Mutating a minibinder against a bacterial Clp R domain-containing protein

Much of this site on a bacterial Clp R domain-containing protein consisted of loops, with glycine, alanine and proline offering little side chain to grip. The chemical problem was to cover small nonpolar patches while accommodating the polar backbone and charged residues among them. Structures and binding outcomes alike were computed, and none was measured.

Target sequence: MAEGVRLTPDGQRALREAEQLCWRMNVAIEAPEHLLAGALLVLGEGGSVGLPDRARIEEALLLVHGAGAEPLREQVMPSPGARAALNHAVARLREMGGSAFGARDLALGVIDSGEVNPLFYRGLGIERDELFRLIGR

Starting binder: RLKLFSESDLKFFRSLFRKAKDIVHRFINVVKRIKKETDPKDDEELFELVAQSFGQDIEAIVEEATERLEKIDRAYDENQ

The predicted pose of the binder on its target:
């Protein structure tokens, strides 16, 4: 985590959910879509209205990334896009004067990074800008 | 008699090649799904978007292999 920025419990959970989605789908490379998906799951549990549900999120991931045939045997590693998206999200929070990085900051930052494949939003059934607005409210 | 690759290095590369194999298998399955489930006129656009995503997956493999080989090379040179 960047210096001066702390990962909150729900931010930590969002990152764990993103990794768990990879393990569930037998995908060894964590993409920006997994990061956003993990954050959306946490925000949905927190009562955010209008967000895609788990089934929709998982279908969108399957659309873009598919699923592996066999259980993973090794650690998931980030794609270059995932690293860029996460770095952007942290930098964005810092630029806004924040120091506590949560699931909302992860979601907004990953969307704002431009790293999310447009097909993912089609799979979610919601436009990028509308999703950003709903989370940012 | 200096070994170039440690056992952990060999395990690392075996893991990377397994990931590469899984990427290819996933890509094949996603392409099959697109051809089966989407309107043929949309296939090219969807394929392009998917190929872009899997390209990043492959780039992650290349970056990790390159980075590890550079470390191995440096460690070998330091022990000459």
């Amino acid at each position: 985590m960047a210096e001066g920025v702390r990962l909150t419990p729900d931010g930590q959970r969002a990152l764990r959910e993103a990794e768990q989605l990879c393990w569930r789908m037998n995908v060894a490379i964590e993409a920006p879509e997994h990061l956003l998906a993990g954050a959306l799951l946490v925000l949905g549990e927190g009562g955010s209205v209008g967000l895609p549900d788990r089934a929709r999120i998982e279908e969108a991931l399957l659309l873009v990334h598919g699923a592996g045939a066999e259980p993973l045997r090794e650690q998931v590693m980030p794609s270059p896009g995932a690293r860029a998206a996460l770095n952007h999200a942290v930098a964005r929070l810092r630029e806004m004067g924040g120091s506590a990085f949560g699931a909302r900051d992860l979601a907004l930052g990953v969307i704002d990074s431009g790293e999310v494949n447009p097909l993912f939003y089609r799979g979610l059934g919601i436009e990028r800008d509308e999703l950003f607005r709903l989370i940012g409210r | 008699r200096l070994k170039l690759f440690s056992e952990s290095d060999l395990k690392f590369f075996r893991s990377l090649f397994r990931k590469a194999k899984d990427i290819v298998h996933r890509f094949i399955n996603v392409v099959k799904r697109i051809k089966k489930e989407t309107d043929p006129k949309d296939d090219e656009e969807l394929f392009e978007l998917v190929a872009q995503s899997f390209g990043q997956d492959i780039e992650a493999i290349v970056e990790e292999a390159t980075e590890r080989l550079e470390k191995i090379d440096r460690a070998y040179d330091e022990n000459q």

The 80-residue binder met the target with two helices. Each mutant was made from the baseline, the best design up to that point, and compared with it.

1. Threonine went in place of binder Arg26 in helix 1, and phenylalanine in place of Ala60 in helix 2. Arg26 had lain against target Val27, Ala67 and Gly68 and hydrogen-bonded to the backbone of target His65, while Ala60 had touched target Ile29. This mutant's predicted binding was far weaker than the baseline's, and the starting design was kept. No reliable bound structure emerged. Threonine was probably too short to replace arginine, and phenylalanine may have crowded the interface, but the two effects could not be separated.

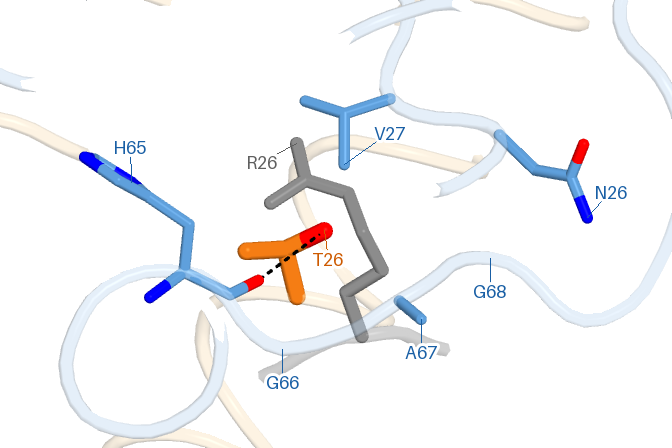
Threonine in place of binder Arg26 near target Val27 and His65 to Gly68, with the old side chain gray, the new one orange and target residues blue. In every panel, a dashed line is a polar contact in that particular model; the discussion ignores those that don't recur across predictions.

2. Tyrosine went in place of binder His25 in helix 1, and proline in place of Leu46 in helix 2. His25 had made no consistent contact, and Leu46 had only grazed target Leu119 and Arg122. Predicted binding was enhanced, and both mutations entered the baseline. Tyr25 rested against target Gly68 and Ala69, while Pro46 remained as peripheral as the leucine. Binder Val30 gained contact with target His65, and binder Ala60 and Glu63 lost their packing against target Ile29 and Pro80, respectively. A broad aromatic ring plausibly suited a loop with such small side chains, although neither mutation was tested alone.

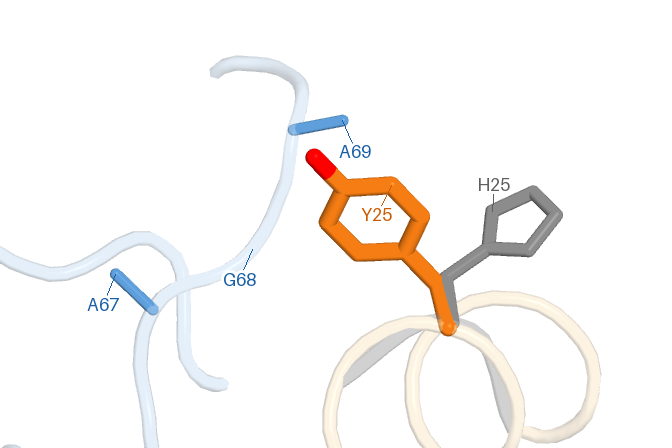
Tyrosine in place of binder His25, beside target Ala67, Gly68 and Ala69.

3. Phenylalanine went in place of binder Arg33, a helix 1 residue that had formed a salt bridge with target Glu59. With this mutation, the binder was expected to underperform the baseline, so arginine stayed. Phe33 packed against target Leu63, and binder Ala60 regained contact with target Ile29. The added nonpolar contact apparently did not repay the loss of the charge pair.

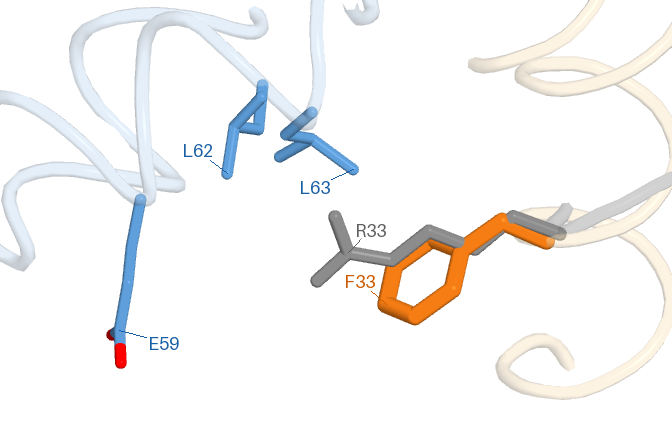
Phenylalanine in place of binder Arg33, with target Glu59, Leu62 and Leu63.

4. Alanine went in place of binder Val30, which had leaned on target His65 from helix 1. Modelled binding was much weaker than the baseline's, and valine was retained. Ala30 only brushed target Gly66, although binder Arg33 gained packing against target Leu62. Alanine generally favors helices, so the likelier cause was the removal of the two methyl groups that had reached the histidine.

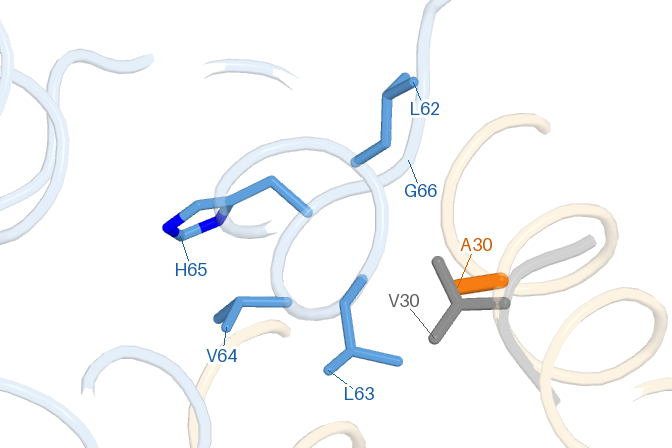
Alanine in place of binder Val30, beside target Leu62 to Gly66.

5. Valine went in place of binder Asn29, and phenylalanine in place of Arg33, a turn apart on helix 1. Asn29 had no regular partner on the target, while Arg33 had paired with target Glu59. Computed binding was greatly diminished, and the baseline stood. The mutant could not be placed on the target with confidence. Phe33 alone had cost less, which suggested that Val29 added to the damage.

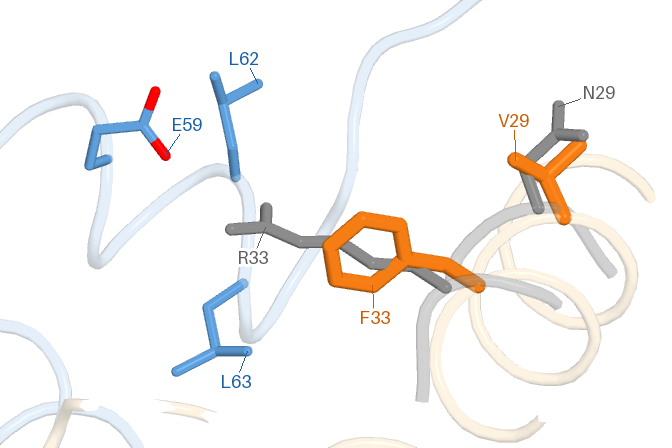
Phenylalanine in place of binder Arg33 and valine in place of Asn29, overlaid on the baseline pose near target Glu59, Leu62 and Leu63.

6. Histidine went in place of binder Asp22 in helix 1. The aspartate had lightly touched two target loops, at Asn26, Val27 and Ala28 and at Gly68 and Ala69. With histidine included, the binder was predicted to fall far short of the baseline, and the mutation was dropped. Its bound arrangement was uncertain. The rigid imidazole ring may have been too bulky for the space between the loops.

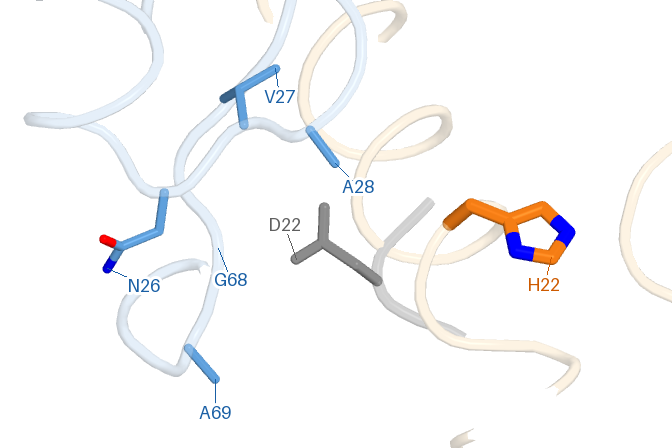
Histidine in place of binder Asp22, overlaid on the baseline pose with target Asn26 to Ala28, Gly68 and Ala69.

7. Valine went in place of binder Asn29, this time alone. The asparagine had made no lasting contact with the target. Predicted binding was far weaker than that of the baseline, which was kept. No dependable complex was obtained, and the contacts did not explain the loss. Valine, branched close to the backbone and nonpolar, may have disturbed helix 1 or its surface.

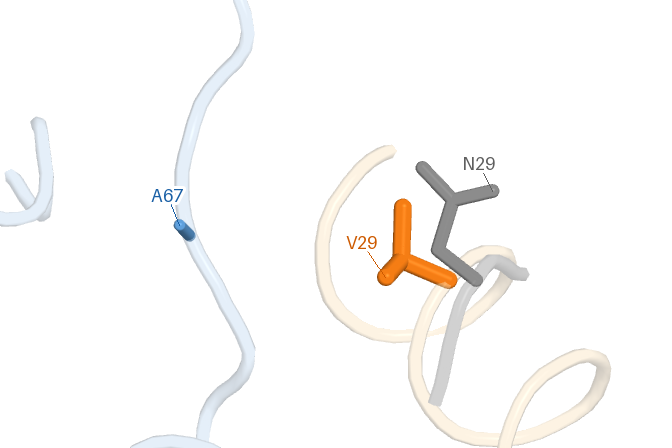
Valine in place of binder Asn29, overlaid on the baseline pose near target Ala67.

8. Glutamate went in place of binder Arg18 in helix 1, and proline in place of Glu45 in helix 2. The old residues had formed salt bridges with target Glu74 and Arg122, respectively. Modelled binding was sharply diminished, and neither mutation was kept. New contacts could not be assigned. Glu18 would have faced a like charge, and Pro45 would have removed a charge pair while putting two prolines in a row. Either could have been responsible.

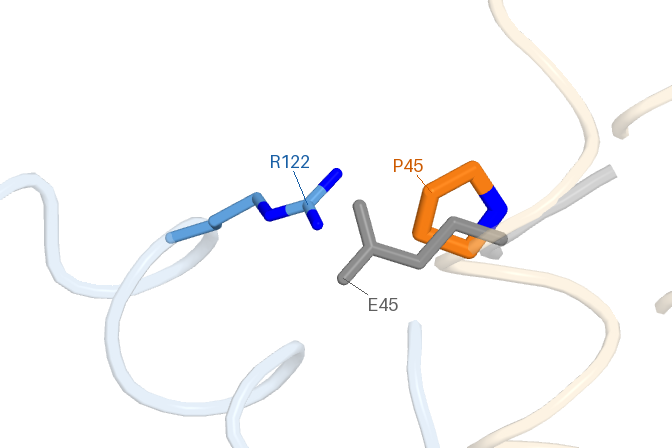
Proline in place of binder Glu45, overlaid on the baseline pose beside target Arg122.

9. Tryptophan went in place of binder Ser15, and threonine in place of Arg26, both in helix 1. Ser15 had touched target Glu74, and Arg26 had reached target Val27, Ala67, Gly68 and the His65 backbone. With this pair, the binder was expected to trail the baseline by a wide margin, and it was set aside. It found no convincing position on the target. Both mutants containing Thr26 had now fared poorly, consistent with a need for arginine, but each carried a bulky second mutation that could also have been the cause.

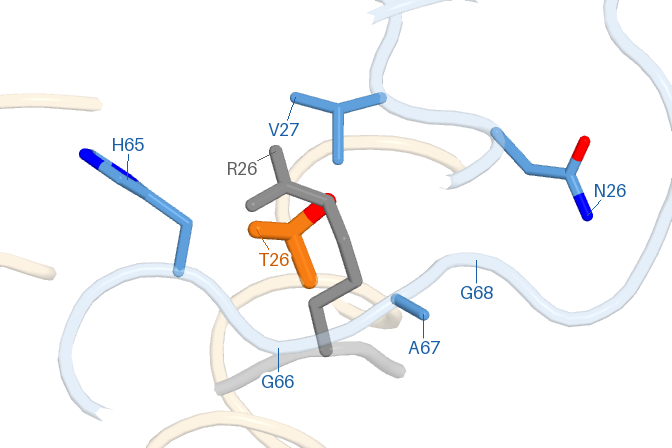
Threonine in place of binder Arg26, overlaid on the baseline pose with target Val27 and His65 to Gly68.

10. Tryptophan went in place of binder Lys19 in helix 1, and asparagine in place of Phe54 in helix 2. Lys19 had lain along target Ala28 and Met77, and Phe54 against target His65. Computed binding was much weaker than that of the baseline, which was unchanged. The mutant's interface was unresolved. Tryptophan may not have fitted where slender lysine did, and asparagine probably could not replace an aromatic ring against histidine. Their separate contributions were unknown.

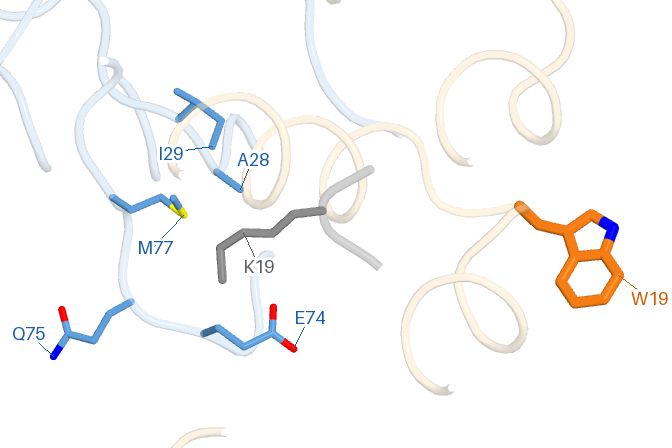
Tryptophan in place of binder Lys19, overlaid on the baseline pose among target Ala28, Ile29, Glu74, Gln75 and Met77.

11. Asparagine went in place of binder Gln56, which had hydrogen-bonded from helix 2 to the backbone of target Gly81. Predicted binding was diminished, so glutamine stayed. Asn56 held no persistent contact, and target Pro80 now packed against binder Ala60 instead of binder Glu59. Since the amide was preserved on a chain one methylene shorter, insufficient reach was the likely reason.

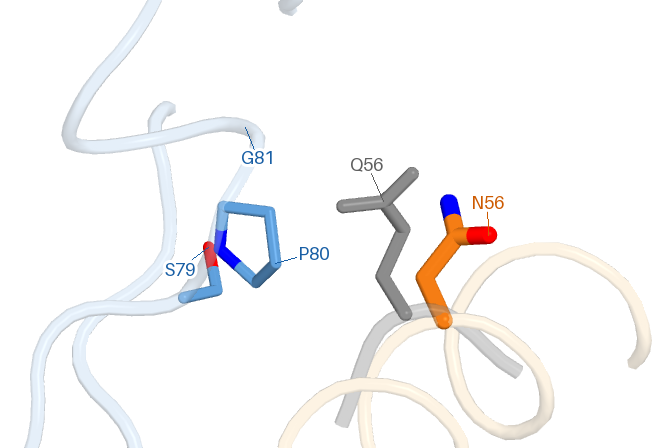
Asparagine in place of binder Gln56, with target Ser79, Pro80 and Gly81.

12. Isoleucine went in place of binder Leu49, and threonine in place of Ala60, both in helix 2. Leu49 had nestled against target Pro118 and Leu119, with its backbone hydrogen-bonded to target Asn117. Ala60 had skimmed target Met77 to Pro80. With these mutations, the binder was predicted to underperform the baseline severely, and both were discarded. Ile49 kept the hydrogen bond but packed against target Asn117 instead of the nonpolar pair, while Thr60 touched target Ile29 and Met77. Losing leucine's fit was a plausible cause, although the added bulk of threonine could also have mattered.

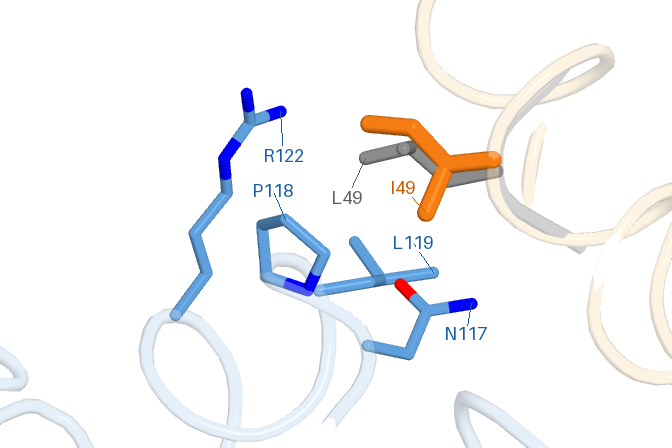
Isoleucine in place of binder Leu49, with target Asn117, Pro118, Leu119 and Arg122.

13. Threonine went in place of binder Ile23 in helix 1, and tyrosine in place of Leu49 in helix 2. Ile23 had packed against target Ile29, and Leu49 had engaged target Asn117, Pro118 and Leu119. Modelled binding was far weaker than the baseline's, and neither mutation was carried forward. No trustworthy binding mode appeared. Both mutations brought a hydroxyl to a nonpolar contact, one shrinking the side chain and the other enlarging it, so either might have spoiled the fit.

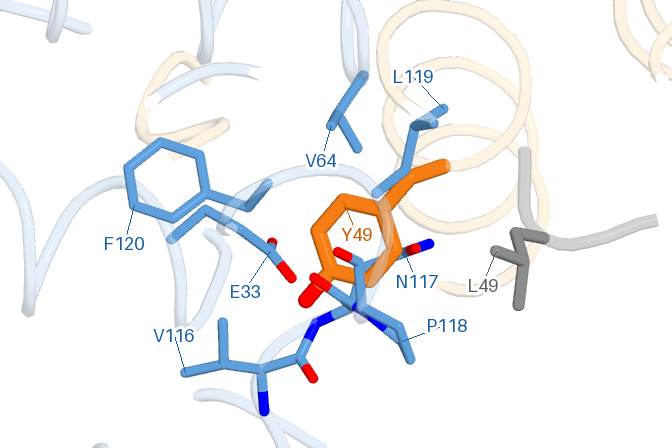
Tyrosine in place of binder Leu49, overlaid on the baseline pose near target Glu33, Val64 and Val116 to Phe120.

14. Asparagine went in place of binder Asp22, the helix 1 residue in glancing contact with target Asn26 to Ala28, Gly68 and Ala69. Predicted binding was enhanced, and Asn22 joined Tyr25 and Pro46 in the baseline. It hydrogen-bonded to the backbone of target Asn26 and Ala28 and packed against the latter. Binder Lys19 also regained a hydrogen bond to the backbone of target Gln75, and binder Ile61 its contact with target Met77. Asparagine is close to aspartate in size but is neutral and can donate hydrogen bonds, which probably suited the exposed backbone. Histidine can donate too, so its earlier result suggested that size and shape also mattered.

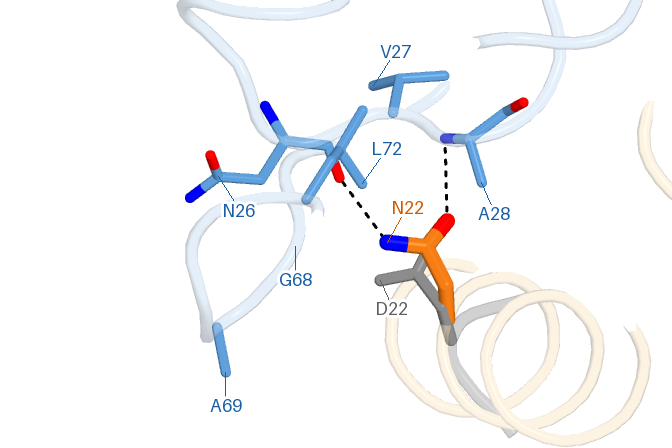
Asparagine in place of binder Asp22, among target Asn26 to Ala28, Gly68, Ala69 and Leu72.

15. Valine went in place of binder Asn29 in helix 1, and lysine in place of binder Val62 in helix 2. Neither old residue had consistently touched the target. With both included, the binder was expected to bind far less well than the baseline, which was retained. Its placement was too uncertain to show contacts. Val29 alone had caused a large predicted loss in the previous baseline and may have done so again, leaving the effect of Lys62 unknown.

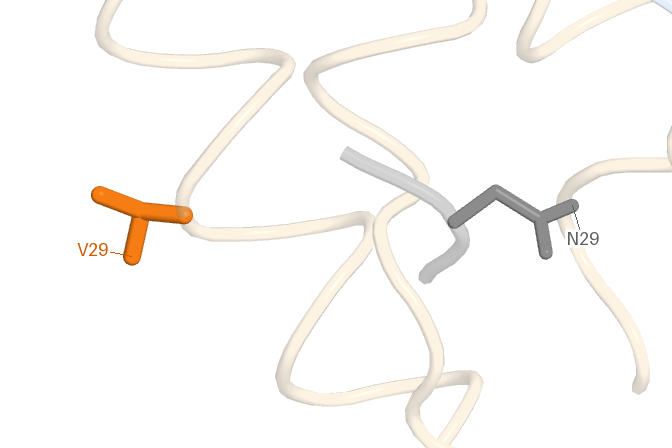
Valine in place of binder Asn29, overlaid on the baseline pose with no target residue near enough to draw.

16. Phenylalanine went in place of binder Arg33 in helix 1, and tyrosine in place of Thr38 in a binder loop. In this baseline Arg33 had hydrogen-bonded to the backbone of target Leu62, while Thr38 had no stable target contact. Computed binding was much weaker than the baseline's, and the pair was dropped. No well-defined complex resulted. Phenylalanine's ring could not supply that hydrogen bond, which probably contributed, but Tyr38 or the changed baseline might have explained why the loss exceeded that from Phe33 alone.

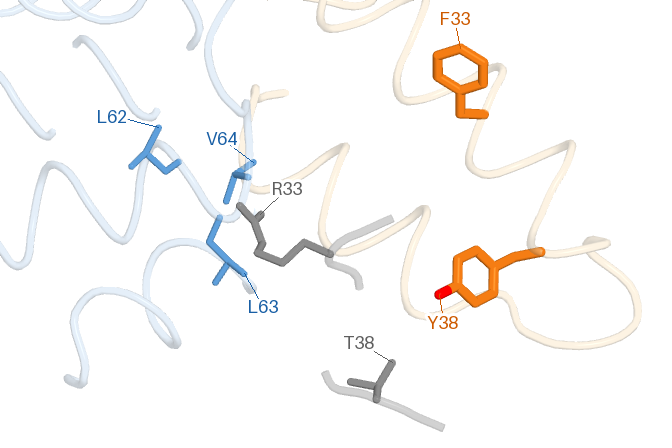
Phenylalanine in place of binder Arg33 and tyrosine in place of Thr38, overlaid on the baseline pose near target Leu62, Leu63 and Val64.

The best design overall was mutant 14, with asparagine in place of Asp22, tyrosine in place of His25 and proline in place of Leu46. Its predicted binding was far better than the starting design's, and its interface was modelled with confidence.

Final binder: RLKLFSESDLKFFRSLFRKAKNIVYRFINVVKRIKKETDPKDDEEPFELVAQSFGQDIEAIVEEATERLEKIDRAYDENQ

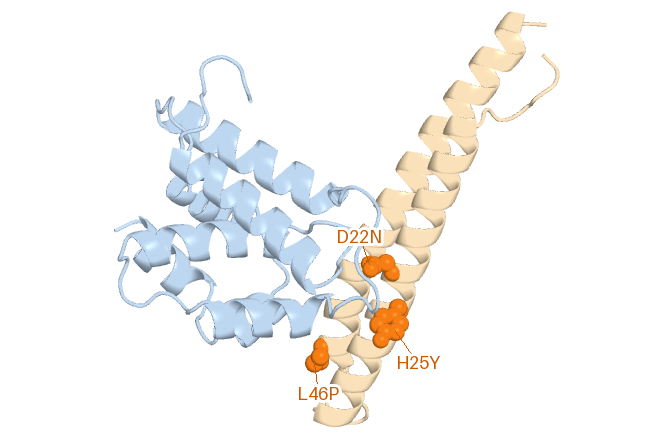
The whole final complex, with the target pale blue, the binder pale orange and the side chains that differ from the start as orange spheres.

Along the target's backbone, the predictions favored hydrogen-bonding side chains of suitable length: a compact neutral amide at binder position 22 for target Asn26 and Ala28, glutamine at 56 for target Gly81, and arginine at 33 near target Glu59 and Leu62. They also favored the nonpolar bulk of binder Val30 against target His65.

Paired mutations gave less certain support to binder Tyr25 and Arg26 along the target loop around Gly68, with Pro46 accompanying the tyrosine. The same held for binder Lys19 across target Ala28 and Met77, nonpolar Ile23 against target Ile29, aromatic Phe54 against target His65, and Leu49 against target Pro118 and Leu119. It also held for the charges of binder Arg18 and Glu45, opposite target Glu74 and Arg122.

In the binder, the predictions argued against histidine at 22, phenylalanine at 33, shorter side chains at 30 or 56 and, more tentatively, larger ones at 60. They also disfavored valine in place of Asn29, even though that asparagine made no consistent contact with the target.